User: What surface does this minibinder cover on its target, the IrrE N-terminal-like domain-containing protein from Thermotoga?

Target: MINLELGKDFLDRFTKVCEFLRVEPSLDVVVFECESLEEFHEITGMPYHTGGVYHEGVIYTQPLDVLRRKNSLEATILHELLHHVLEMYFDLPRWMEEGVVLAVLGVKPEEVFGYHRDCLLRFMEKVRYEEIPDLVDRYRRSSVERR

Starting binder: MDYDDEDREDRERRLNRREVRLKVARRAIEDYIRAVEEDGLSPEEAAALLERLIRAVDRVLAPI

Expert: It covers a patch of strands bearing the target's F32, H55, V58 and Y60, along with a neighboring helix that carries E39, E42, I43 and T44. The 64-residue binder has three helices, and the first two make most of its starting contacts. All structures and binding outcomes here are predictions, with no affinity measurements behind them.

User: With the start as the incumbent, the best design so far, what does V to A at position 24 do?

Expert: Predicted affinity decreases sharply. The binder's V24, on helix 2, rests against the target's F32, V58 and Y60, and the alanine variant cannot be placed reliably. The shorter side chain probably leaves this hydrophobic patch underfilled.

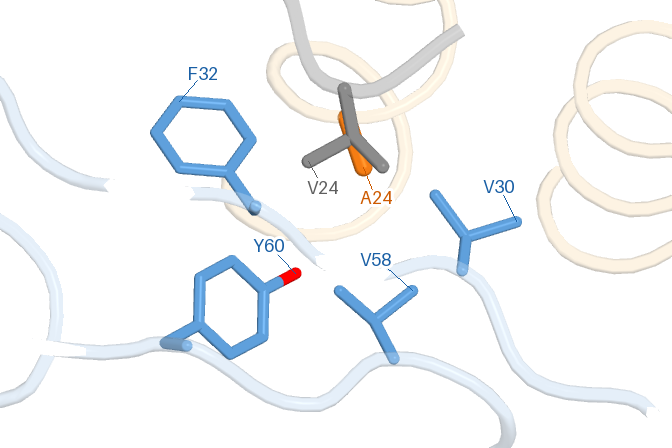
V to A at position 24, with the old side chain gray, the new one orange, and target residues V30, F32, V58 and Y60 blue. In every panel, a dashed line is a polar contact in that particular model; a bond that most other predictions lack is treated as absent in the text.

User: What about V to L at position 20 together with V to A at position 24?

Expert: This variant is a far poorer predicted binder. The binder's V20, also on helix 2, shares the target's Y60 with V24. No dependable binding arrangement emerges, which suggests that extra bulk at one site does not replace what is removed at the other.

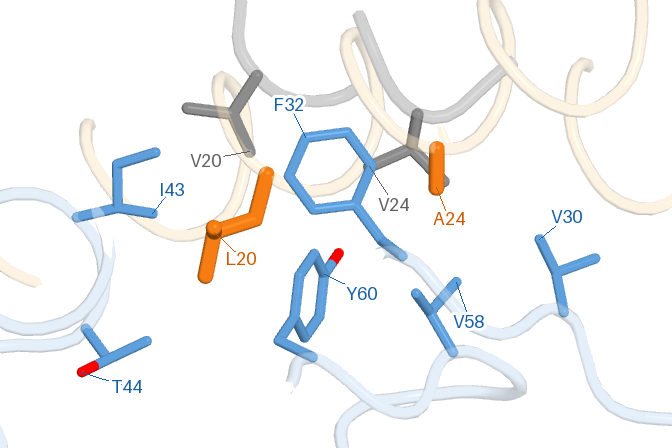
V to L at position 20 and V to A at position 24, near target F32, I43, V58 and Y60.

User: And L to E at position 15?

Expert: It brings a large predicted loss. The binder's L15, on helix 1, nestles among the target's I43, T44, H55 and Y60. With glutamate the binder's placement is uncertain, plausibly because burying a charge there is costly.

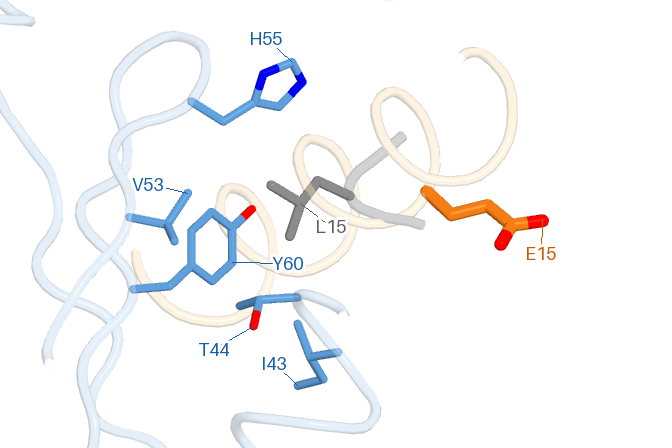
L to E at position 15, overlaid on the earlier design's pose, with target I43, T44, H55 and Y60.

User: How does E to L at position 12 fare with L to I at position 53?

Expert: Predicted affinity increases, and both edits carry forward into a new incumbent. On helix 1, the binder's E12 lies against the target's H55, which L12 only grazes. Position 53, on helix 3, has no lasting target contact either way. Elsewhere, the binder's R17 and R52 gain hydrogen bonds to the target backbone at E42 and V29 respectively, and its R59 meets target E56, while its V24 loses target F32. A subtle resettling may be responsible, but neither edit can take the credit alone.

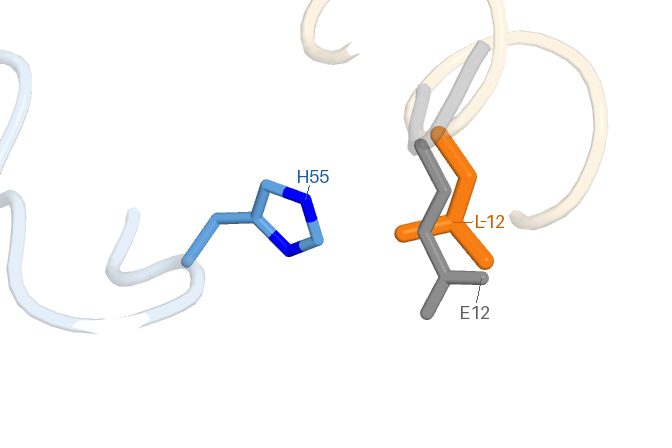
E to L at position 12, beside target H55.

User: From there, what follows from L to E at position 12 plus V to A at position 24?

Expert: The pair is predicted to weaken binding greatly. In the incumbent, L12 brushes the target's H55 and V24 touches the target's V58 and Y60. The variant has no trustworthy placement, echoing the result for alanine alone.

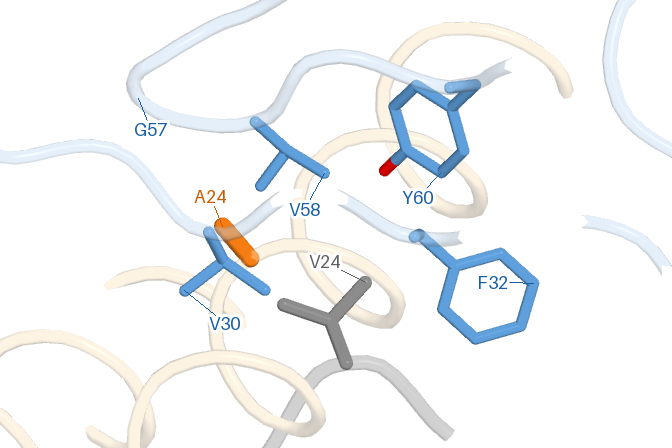
V to A at position 24, overlaid on the earlier design's pose, with target V30, F32, V58 and Y60.

User: And V to L at position 20 with V to A at position 24, on this incumbent?

Expert: Again the predicted loss is large. Here the binder's V20 contacts the target's I43 and Y60, and its V24 contacts target V58 and Y60. Replacing both leaves the complex poorly defined, so L12 and I53 do not appear to compensate.

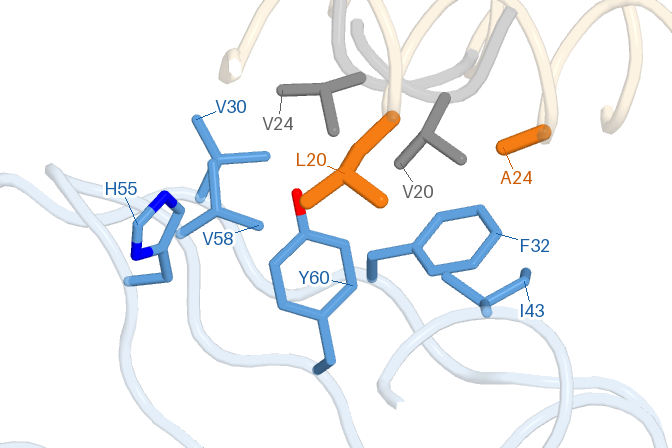
V to L at position 20 and V to A at position 24, among target F32, I43, V58 and Y60.

User: What happens with R to L at position 11 and R to G at position 59?

Expert: The variant is predicted to bind much more weakly. On helix 1, R11 leans on the target's M46, whereas L11 meets target T44. On helix 3, R59 forms a salt bridge and a backbone hydrogen bond with the target's E56, and glycine keeps neither. The binder shifts, and its N16 loses a hydrogen bond to target H55. Glycine may also loosen the helix, though the edits' effects cannot be separated.

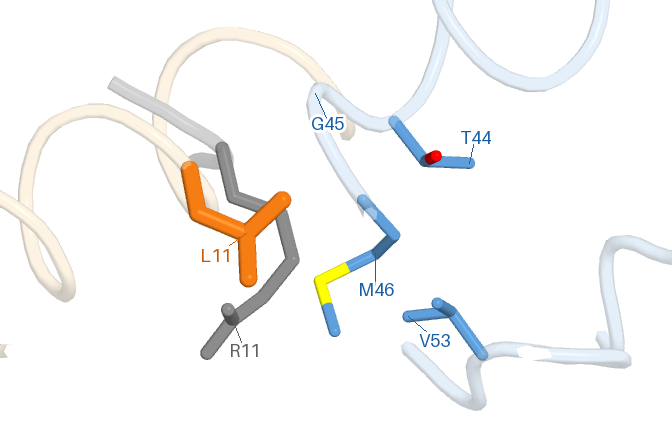
R to L at position 11, with target T44, G45, M46 and V53.

User: How about L to E at position 12 with V to L at position 20?

Expert: Predicted affinity decreases steeply. The incumbent's L12 only skims the target's H55, while its V20 sits against target I43 and Y60. Leucine might crowd that site, but the variant's modelled position is too uncertain to show which edit matters.

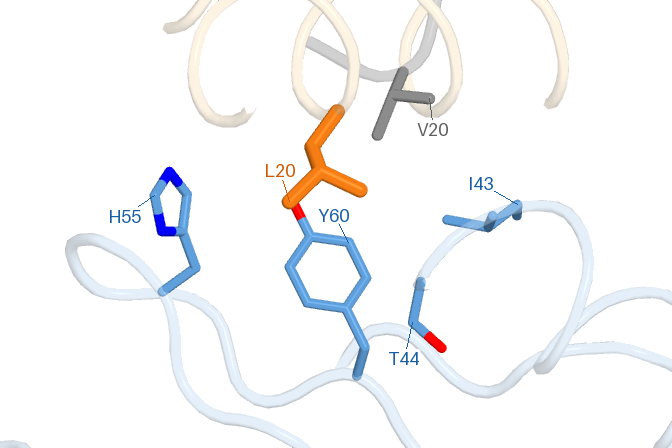
V to L at position 20, with target I43, T44, H55 and Y60.

User: What does R to Q at position 11 do?

Expert: Predicted affinity is about unchanged, so the incumbent stays. Glutamine trades arginine's contact with the target's M46 for a hydrogen bond to the backbone of target T44, and the binder's V20 loses touch with target I43. A positive charge seems dispensable here.

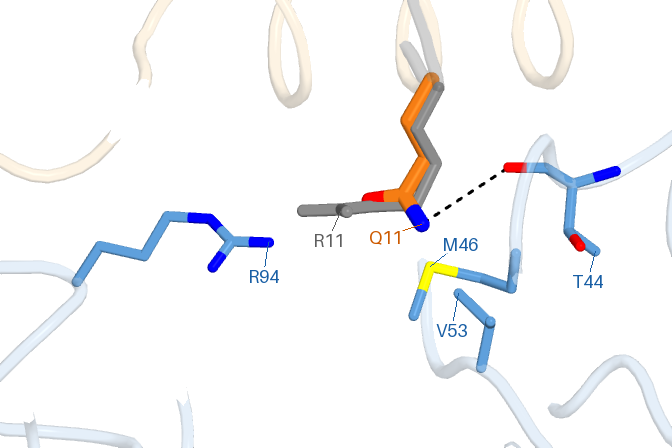
R to Q at position 11, with target T44, M46, V53 and R94.

User: And R to L at position 55?

Expert: This is a poorer predicted binder. The binder's R55, on helix 3, forms a salt bridge with D28 in a target loop, which leucine hardly reaches. The binder's V24 regains target F32 and its R52 hydrogen-bonds to the backbone of target L27, but these apparently do not repay the lost charge pair.

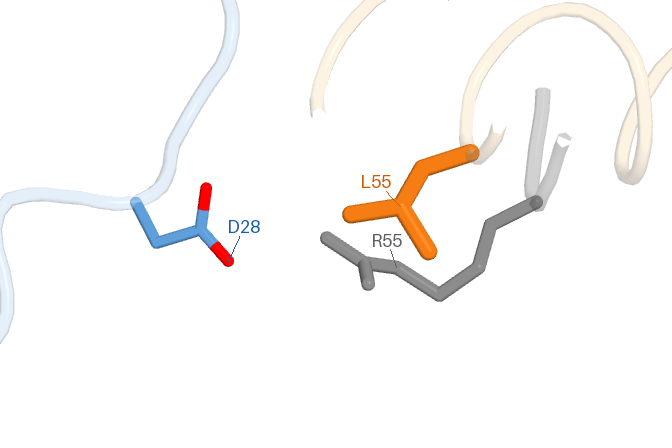
R to L at position 55, beside target D28.

User: What comes of R to Y at position 59?

Expert: The edit is predicted to weaken binding. Tyrosine still lies against the target's E56 and adds a hydrogen bond to target H55, while the binder's M1 picks up target D118. However, the salt bridge and backbone hydrogen bond to E56 disappear, suggesting that this acidic loop residue is better matched by arginine.

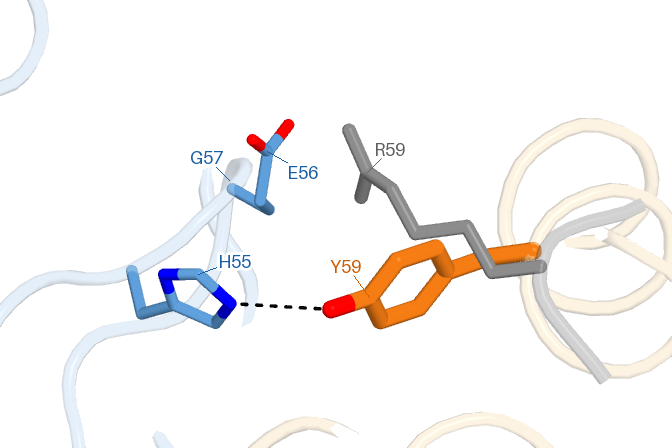
R to Y at position 59, with target H55, E56 and G57.

User: How does L to M at position 49 fare?

Expert: It is predicted to bind about as tightly, and the edit is not kept. The incumbent's L49, on helix 3, has no persistent target contact, and methionine just grazes the target's I2. The binder's R52 loses its hydrogen bond to the backbone of target V29, at no evident net cost.

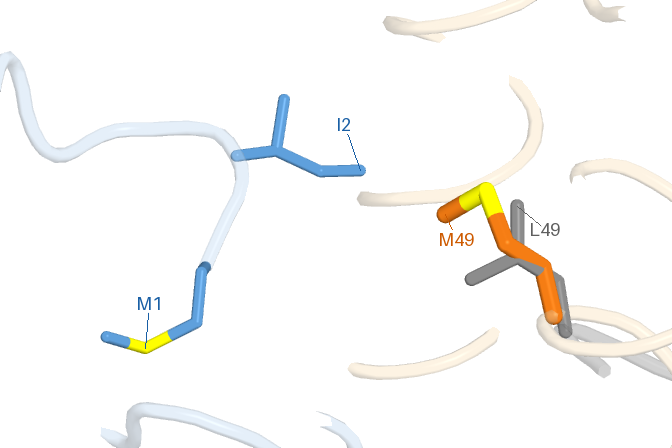
L to M at position 49, near target M1 and I2.

User: What about R to I at position 27?

Expert: This variant is a better predicted binder and becomes the incumbent. Both side chains reach from helix 2 to the target's V30 and F32, and with isoleucine the binder's V24 also regains F32. A compact, branched hydrocarbon probably suits this nonpolar strand surface better than a long, flexible, charged chain.

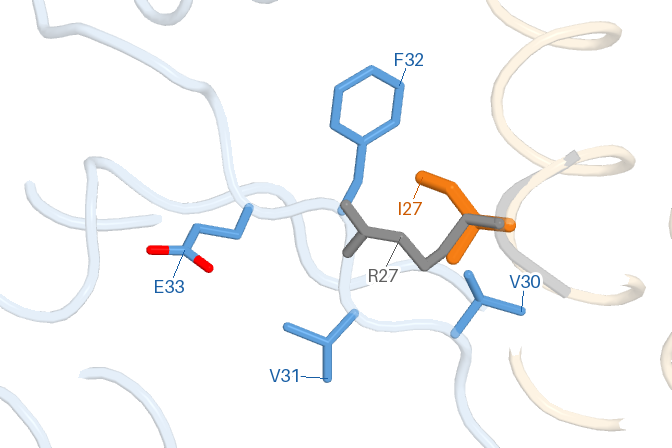
R to I at position 27, with target V30, V31, F32 and E33.

User: With I27 in place, what does V to L at position 20 do alone?

Expert: It causes a large predicted loss. The binder's V20 fits against the target's I43 and Y60, and with leucine no credible docking remains. Both residues are hydrophobic, so size or branching is the likely problem. That could also account for the earlier variants containing this edit.

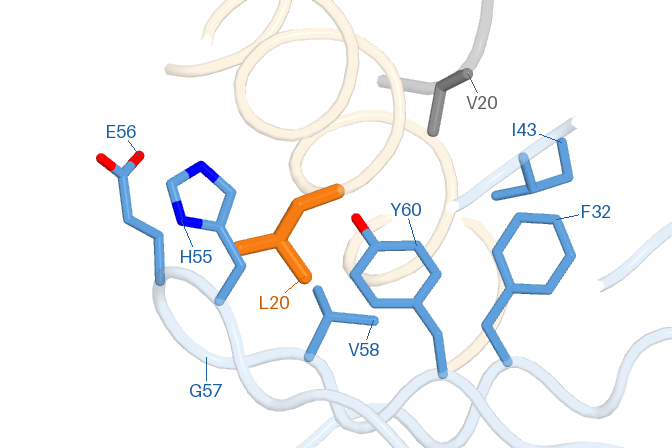
V to L at position 20, overlaid on the earlier design's pose, with target F32, I43, H55, V58 and Y60.

User: And L to E at position 12 alone?

Expert: Predicted affinity holds roughly level, and the incumbent keeps L12. Either side chain rests on the target's H55. Leucine offers no clear advantage in this background, which cautions against crediting it for the earlier predicted gain alongside I53.

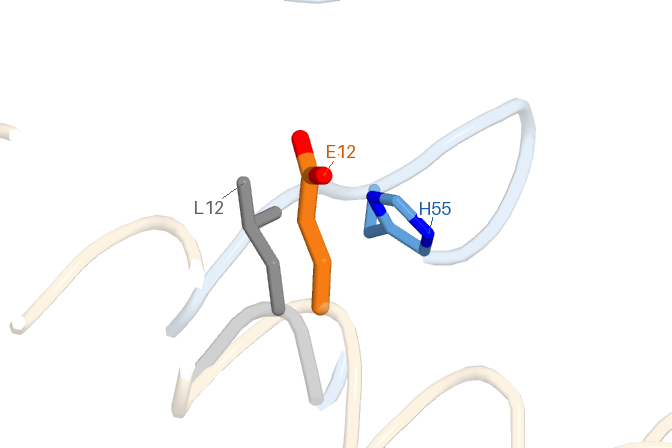
L to E at position 12, beside target H55.

User: What results from V to A at position 24 with I to L at position 53?

Expert: The variant is predicted to bind more weakly. The incumbent's V24 touches the target's V30, F32, V58 and Y60, whereas alanine keeps only F32 and V58. Position 53 still makes no regular target contact, and the binder's K23 gains a salt bridge to target E35. Reduced packing is a plausible cause, though the edits are not separated. Unlike earlier A24 variants, this one retains a defined placement, perhaps because I27 supports the same patch.

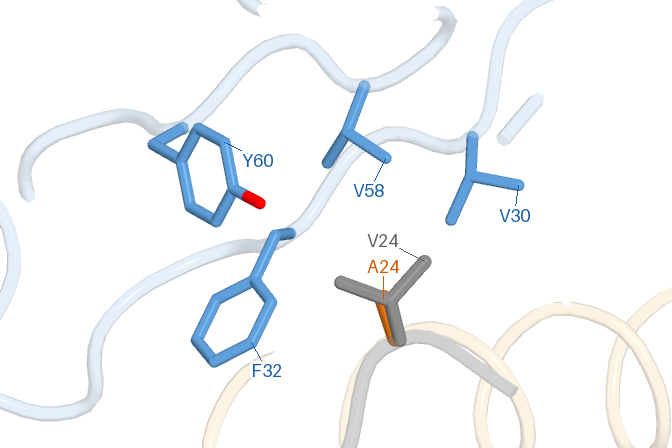
V to A at position 24, with target V30, F32, V58 and Y60.

User: Which design is best overall?

Expert: The incumbent, a better predicted binder than the start, carries E to L at position 12, R to I at position 27 and L to I at position 53.

Its sequence: MDYDDEDREDRLRRLNRREVRLKVARIAIEDYIRAVEEDGLSPEEAAALLERIIRAVDRVLAPI

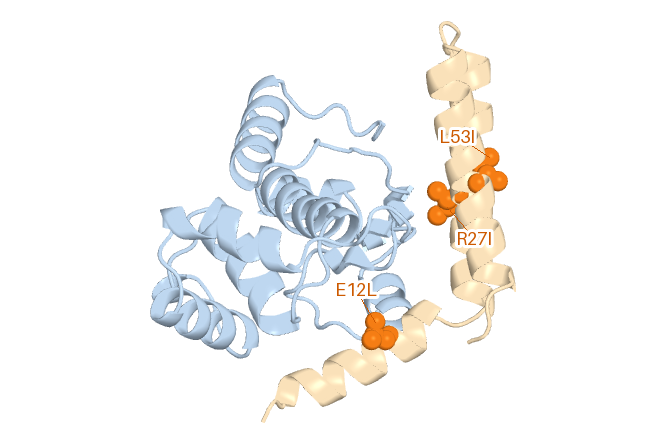
The whole final complex, with the target pale blue, the binder pale orange, and side chains that differ from the start as orange spheres.

User: What does this target want from a binder?

Expert: The predictions favor a closely fitted hydrophobic center. That means leucine at binder position 15 against the target's I43, T44, H55 and Y60, valine at 20 against target I43 and Y60, and valine at 24 with isoleucine at 27 over the target strands around V30 and F32.

Around that center, they favor arginines at binder positions 55 and 59, paired with the target's D28 and E56. The binder's R14, N16, R17, K23 and R52 add modelled polar contacts, though no edit tests them. Binder position 11 tolerates glutamine, 12 glutamate and 49 methionine, while the contribution of I53 remains unresolved.

The predictions argue against placing glutamate at 15, enlarging 20 to leucine, shrinking 24 to alanine, or giving up the salt bridges from 55 and 59 to the target's acidic loop residues.